User: Which surface of this aminoglycoside adenylyltransferase does the 92-residue minibinder cover?

Target: MDELARRQVASIAEVVEVTGTAGMPVWLRGGWAMDFQLGAVTRPHLDVDWYCWRDDADRLAALLLARGWLPDPRMPVETQLDLVVGDVEVSFAYLGRDRAGRPTVGGGSWAGAPLPAGMLDAPSGRIGTLTVPTISVAAQIEFKQMYPV

Starting binder: SQREFRELFKRFQERIARREADDEEVVRLLKYFYENGRYRYVYYVFLLIAAYGQFDLIKKVVKRFPEAKEALREVARSQGGPFYEFFLEALR

Computed backbone of the complex, before any changes:
Amino acid sequence: MDELARRQVASIAEVVEVTGTAGMPVWLRGGWAMDFQLGAVTRPHLDVDWYCWRDDADRLAALLLARGWLPDPRMPVETQLDLVVGDVEVSFAYLGRDRAGRPTVGGGSWAGAPLPAGMLDAPSGRIGTLTVPTISVAAQIEFKQMYPV
Amino acid sequence: SQREFRELFKRFQERIARREADDEEVVRLLKYFYENGRYRYVYYVFLLIAAYGQFDLIKKVVKRFPEAKEALREVARSQGGPFYEFFLEALR
């Protein structure tokens, strides 16, 4: 595992600890989520991506900023929280809820759009001793088909 | 540049953690972010002060730089929830 990957995994462990202590659900997504479901680091990743509930975003930001994480706003602020810790880029895309309580896109021009069925219902992934909530593999595949590059 | 803004925020983060930041330096930092259109950094400065429980500092800063309220309302109101309500209370 290269040095950047070690720092990325350390950031993942820190988020799990902070959000677990605060009772604040988050789900890993993207390349790291797939690796955690596969049980090993399979390739380099540029960044670390999560989902969080929009209603938790300010609490989450406050907790991480107070731990020395820094702002890295790159996207419209209504769509995701962008932070950096060391050289690790970490983003939390917002989730919202429809009238039935099902998860939706939580901000931006796509707010309210449905997300893949069962996306938040997957078992946690694991690499070594680190267990992490992730979105489902099925959702990951569906997202790849929507964005084939 | 984004790196320059992050370095300024990092210096502030270290000072607020040590309770060394006063309202004058916070206002200078906020004016810099505001004048450069970095309204998310304005919001994060207040969020961090609130996270360290220094609410009297927030009150002093808003009194000296009331333009910050508009930037805060634009960013913070979109988030909603208990922390937004807490933040509005601190701005009273």

Advisor: It covers a target helix carrying Asp58, Ala62, Leu65 and Ala66, and the following loop, including Leu70 through Pro73. The binder's first and third helices supply most contacts. Every structure and effect described here comes from computational prediction, not measurement.

User: What does p.Phe9Tyr/p.Tyr43Arg do as a first step?

Advisor: Binder Phe9 rests against target Leu65, Leu70 and Pro71, while Tyr43 touches and hydrogen-bonds to target Asp58. The predicted effect is strongly negative, so the start remains the running best. No reliable bound arrangement emerges. A hydroxyl may be costly in the nonpolar patch around position 9, but either mutation could be responsible.

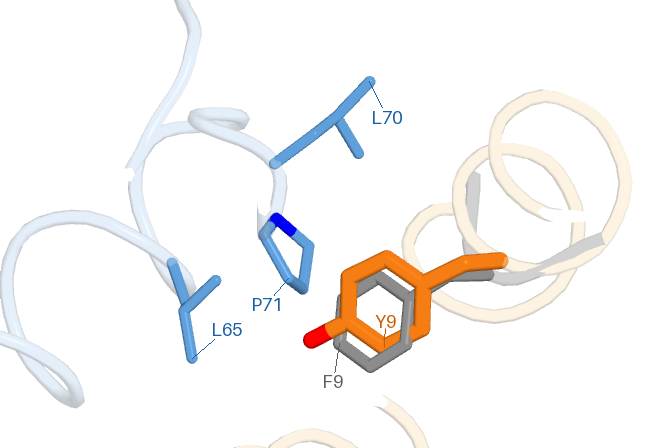
The p.Phe9Tyr variant is overlaid on the earlier pose, with the old side chain gray, the new one orange, and target Leu65, Leu70 and Pro71 blue. These views use one predicted model apiece and draw its polar contacts as dashes; only those that persist from model to model count as bonds in the text.

User: And p.Arg6Leu/p.Ala76Glu?

Advisor: Binder Arg6 touches target Leu70 and Val84 and forms a salt bridge with Asp72; Ala76 has no lasting target contact. Predicted binding is about the same, and the pair is dropped. Leu6 lies against target Leu70 and Pro71, while binder Gln2 loses its hydrogen bond to Asp72. New nonpolar packing may offset the lost polar interactions.

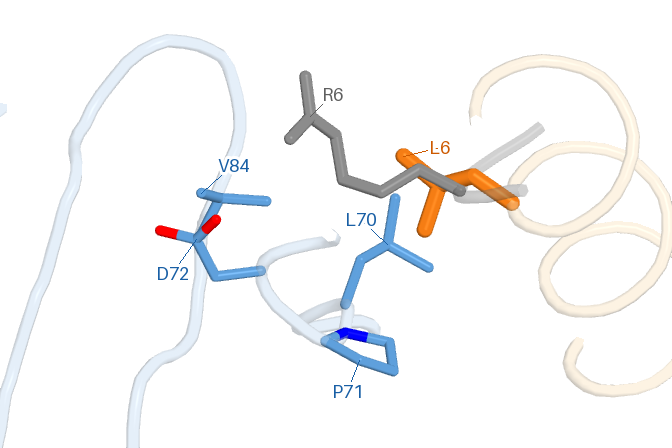
The p.Arg6Leu mutation appears with target Leu70, Pro71, Asp72 and Val84.

User: What about p.Phe9Met/p.Tyr44Gln?

Advisor: Binder Phe9 and Tyr44 meet target Leu65 and Pro71 from different helices, with Tyr44 also reaching Leu81. The modelled interface deteriorates sharply, leaving the binder's placement uncertain. Removing both rings probably strips packing from this hydrophobic patch, though their shares cannot be separated.

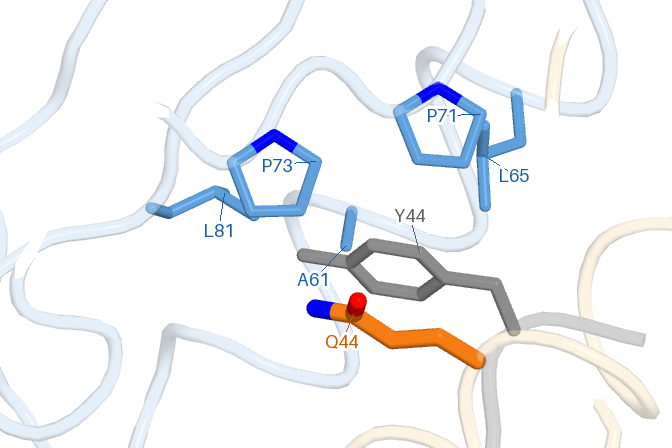
Target Leu65, Pro71, Pro73 and Leu81 are drawn around p.Tyr44Gln.

User: How does p.Arg28Lys/p.Ala51Gly fare?

Advisor: Binder Arg28, in helix 2, makes no regular target contact, and Ala51, in helix 3, grazes target Ala62. This variant is predicted to bind better and becomes the running best. Lys28 stays off the interface, Gly51 skims target Ala62 and Ala66, and binder Arg40 loses a hydrogen bond to target Tyr94. These contacts do not explain the gain.

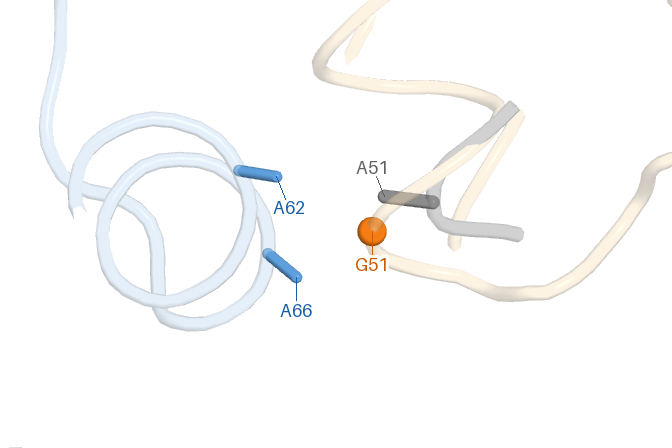
The p.Ala51Gly site is shown beside target Ala62 and Ala66.

User: What happens with p.Gln13Ser/p.Phe83Asp?

Advisor: Binder Gln13 hydrogen-bonds to the target backbone at Leu65 and Trp69 and touches Gly68; Phe83, in helix 6, meets target Ala62. The computed effect is roughly neutral, and neither mutation is kept. Ser13 only brushes target Leu65, and Asp83 finds no consistent partner. The lost contacts appear dispensable here.

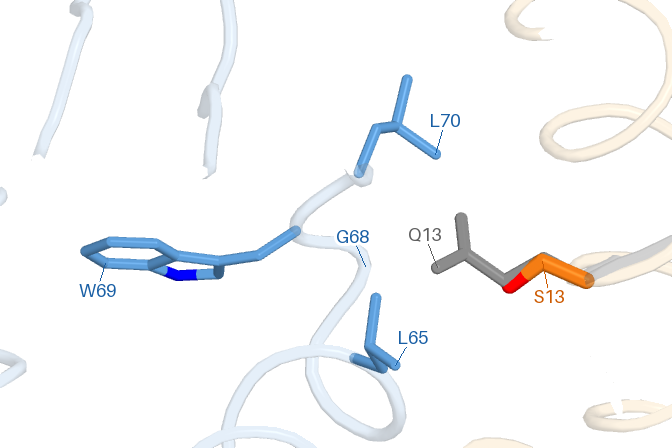
Target Leu65, Gly68 and Trp69 accompany p.Gln13Ser.

User: And p.Phe9Leu/p.Phe83Asn?

Advisor: Binder Phe9 covers target Leu65, Leu70 and Pro71, and Phe83 touches target Ala62. The variant is expected to be a much weaker binder, and its position on the target is unresolved. Since the previous step tolerates losing Phe83, the likelier cause is leucine failing to fill the place of the flat Phe9 ring.

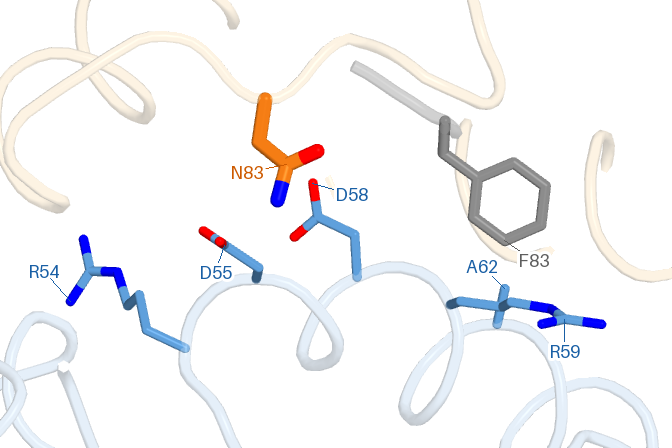
The p.Phe83Asn variant is superimposed on the earlier pose near target Asp58, Arg59 and Ala62.

User: What comes of p.Tyr43Lys/p.Gln79Ile?

Advisor: Binder Tyr43 hydrogen-bonds to target Asp58, while Gln79, in helix 5, grazes target Arg54, Asp58 and Tyr94. The modelled interface holds level, so the running best stands. Lys43 forms a salt bridge with Asp58, binder Ser78 gains a hydrogen bond to that same acid, and Ile79 skims target Arg59. One way of engaging the carboxylate seems to substitute for another.

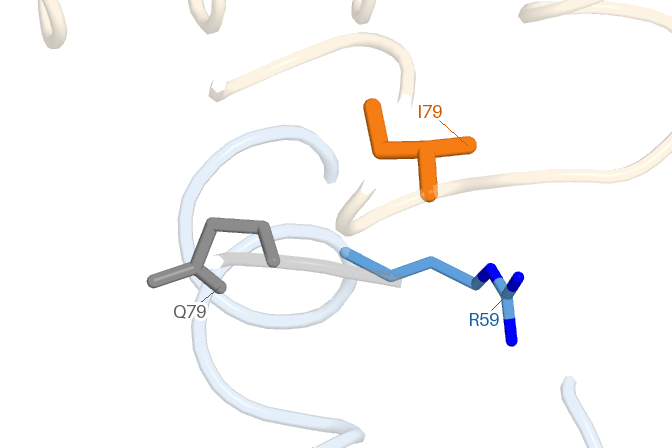
The p.Gln79Ile site appears near target Arg59, with the old binder overlaid on the new pose.

User: How about p.Arg40Ser/p.Gly80Gln?

Advisor: Binder Arg40 leans on target Val77, and Gly80, in a loop, just reaches target Asp58. Predicted binding hardly changes, and the pair is left behind. Ser40 has only glancing contact with target Pro73 and Val77, as does Gln80 with target Arg54 and Asp55. Both positions seem peripheral.

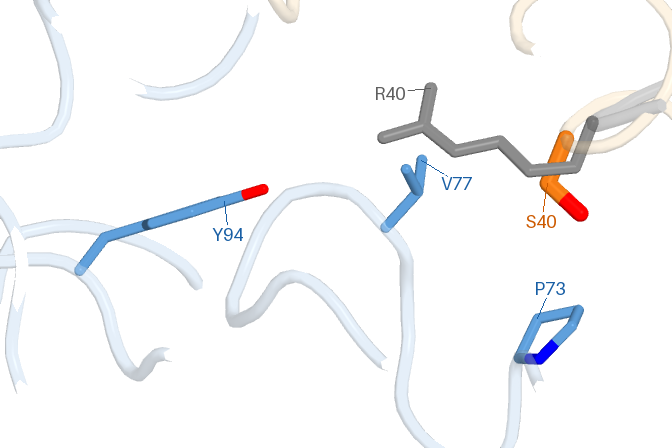
Target Pro73, Val77 and Tyr94 are shown with p.Arg40Ser.

User: What does p.Lys10Met/p.Leu47Phe do?

Advisor: Binder Lys10 lies against target Leu70, and Leu47 against target Asp58 and Ala62. The pair is computed to be highly unfavorable, with no dependable pose to inspect. Phenylalanine may be too bulky so close to the target helix, although Met10 could contribute.

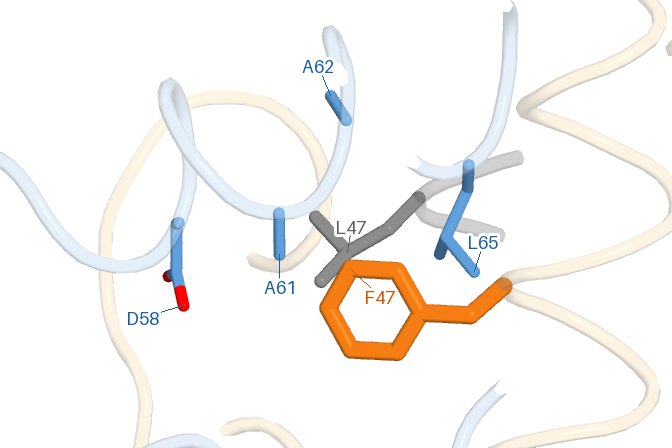
The p.Leu47Phe mutation is drawn with target Asp58, Ala61, Ala62 and Leu65.

User: And p.Ala50Val/p.Tyr52Leu?

Advisor: In binder helix 3, Ala50 has no stable target contact, while Tyr52 touches target Ala66 and hydrogen-bonds to its backbone. The modelled interface improves, and both mutations join the running best. Leu52 keeps the Ala66 contact without the hydrogen bond, and Val50 remains off the interface. Leucine may suit that small nonpolar surface, or valine may help the binder's own packing; this step cannot tell which.

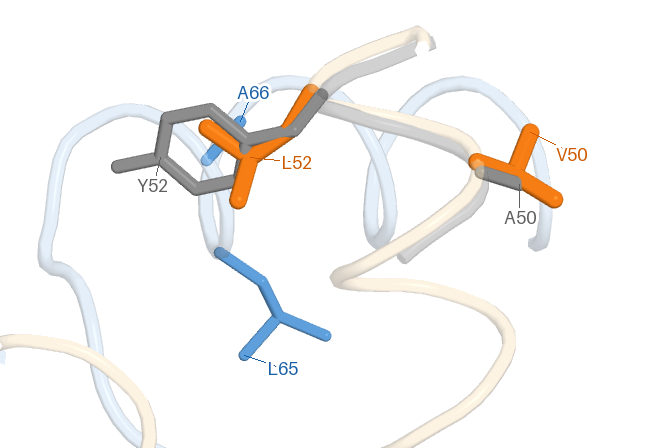
Target Leu65 and Ala66 appear with p.Ala50Val/p.Tyr52Leu.

User: What about p.Tyr41Trp/p.Tyr43Lys?

Advisor: Binder Tyr41 sits against target Pro71, and Tyr43 hydrogen-bonds to target Asp58. The predicted effect is positive, making this the running best. Trp41 spans target Pro71 and Pro73, Lys43 forms a salt bridge with Asp58, and binder Gln2 gains a hydrogen bond to target Asp72. Proline rings stack well on aromatic faces, and Lys43 appears earlier in a neutral pair, so the larger ring plausibly helps, though it is never tested alone.

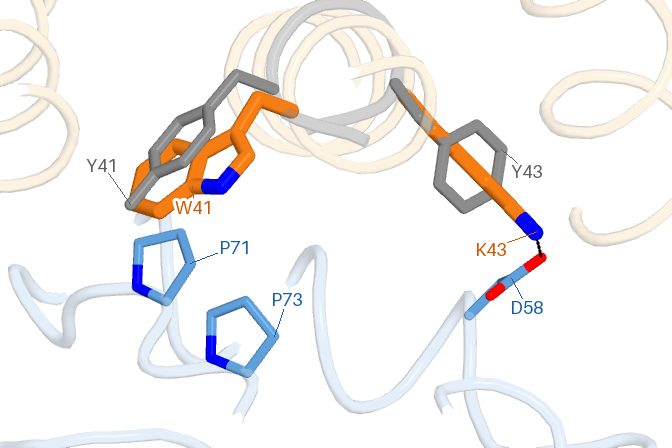
The p.Tyr41Trp/p.Tyr43Lys pair is shown with target Asp58, Pro71 and Pro73.

User: How does p.Gln2His/p.Phe9Lys fare?

Advisor: Binder Gln2 hydrogen-bonds to target Asp72 and the Pro73 backbone; Phe9 contacts target Leu65, Leu70 and Pro71. The variant is predicted to bind far worse and has no trustworthy docked position. A charge in that hydrophobic patch is probably costly, and replacing Gln2 may add to the loss.

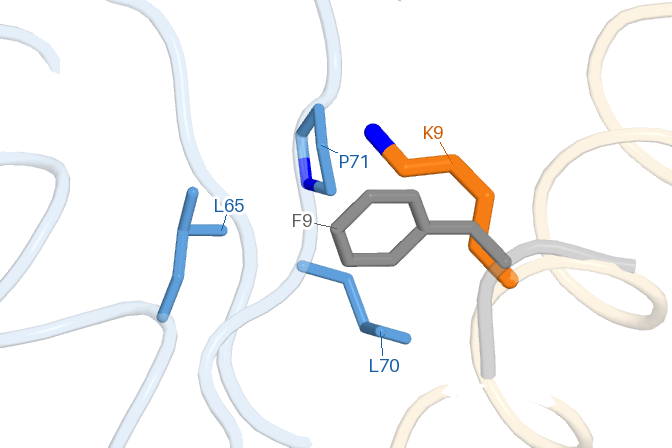
The p.Phe9Lys variant is laid over the earlier pose beside target Leu65, Leu70 and Pro71.

User: And p.Phe9Ile/p.Leu47Phe?

Advisor: Binder Phe9 occupies that same patch, while Leu47 meets target Asp58 and Ala62. The computed effect is again strongly negative, with no clear binding mode. Branched isoleucine may fit poorly in the ring's place, and Phe47 may crowd the target helix. Either could suffice.

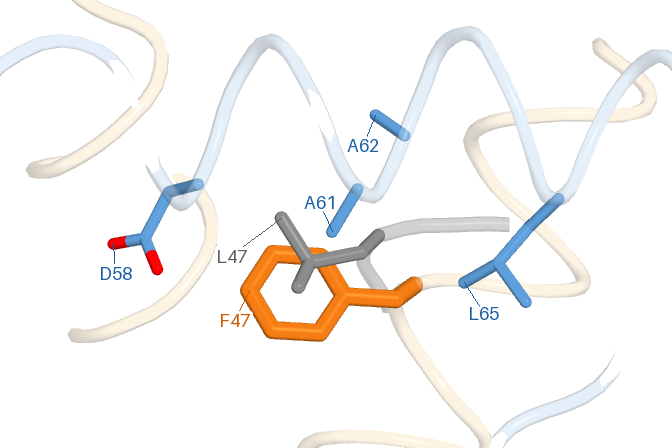
Target Asp58, Ala61, Ala62 and Leu65 are drawn near p.Leu47Phe.

User: What happens with p.Leu30Met/p.Gln54Glu?

Advisor: Neither binder Leu30, in helix 2, nor Gln54, in a loop, consistently touches the target. Expected binding is essentially unchanged, and the running best stays. The replacements also lie off the interface, which probably explains the result.

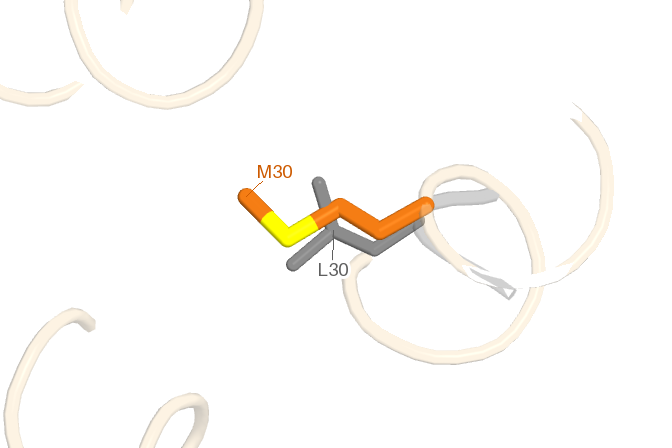
The p.Leu30Met site is shown with no target residue near enough to draw.

User: What does p.Arg15Lys/p.Arg40Met do?

Advisor: Binder Arg15, in helix 1, lacks a regular target partner, and Arg40 touches target Val77. The pair is computed to be about neutral and is not carried forward. Lys15 remains unengaged, Met40 keeps the Val77 contact, and binder Tyr44 picks up target Leu65. The charge at position 40 appears unnecessary.

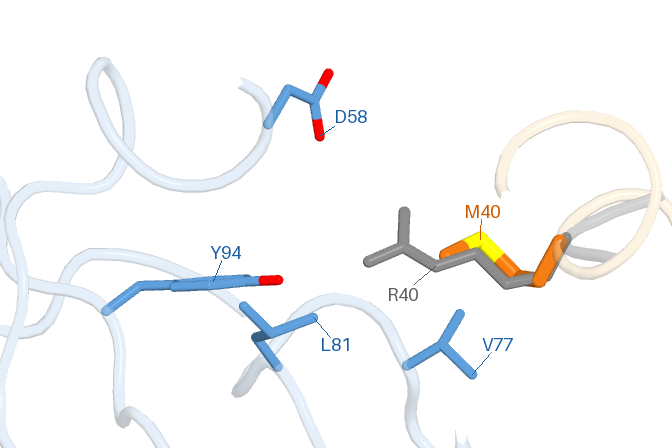
Target Asp58, Val77, Leu81 and Tyr94 accompany p.Arg40Met.

User: Which design is best overall, and what does this target want?

Advisor: The best carries p.Arg28Lys/p.Tyr41Trp/p.Tyr43Lys/p.Ala50Val/p.Ala51Gly/p.Tyr52Leu. It has a confidently modelled interface and is expected to be a much stronger binder than the start.

Final binder: SQREFRELFKRFQERIARREADDEEVVKLLKYFYENGRYRWVKYVFLLIVGLGQFDLIKKVVKRFPEAKEALREVARSQGGPFYEFFLEALR

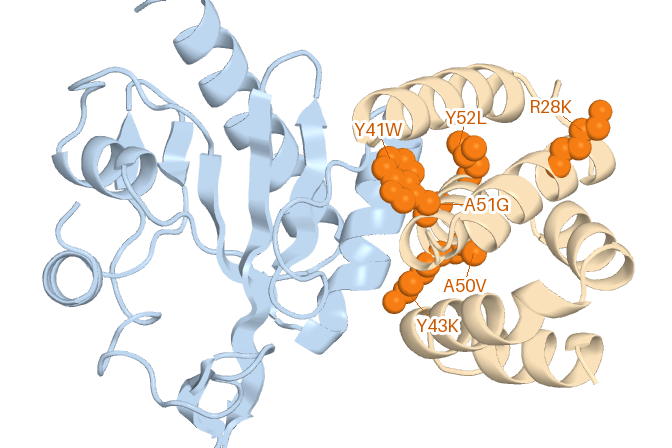
The final complex shows the target in pale blue, the binder in pale orange, and side chains differing from the start as orange spheres.

The predictions favor hydrophobic cover for target Leu65, Leu70, Pro71 and Pro73, supplied by binder Phe9, Trp41, Tyr44 and Leu48. Along the target helix, they favor leucines at binder positions 47 and 52, against Ala62 and Ala66, and a partner for Asp58 at position 43, either lysine or tyrosine. Binder Gln2, Arg6 and Gln13 add polar contacts, although positions 6, 13 and 40 tolerate the substitutions tried.

They argue most consistently against replacing binder Phe9: variants with tyrosine, methionine, leucine, lysine or isoleucine there are all predicted to bind far worse. Phenylalanine at 47 and glutamine at 44 also look risky. Each warning is an inference, because every one of these mutations comes paired with another.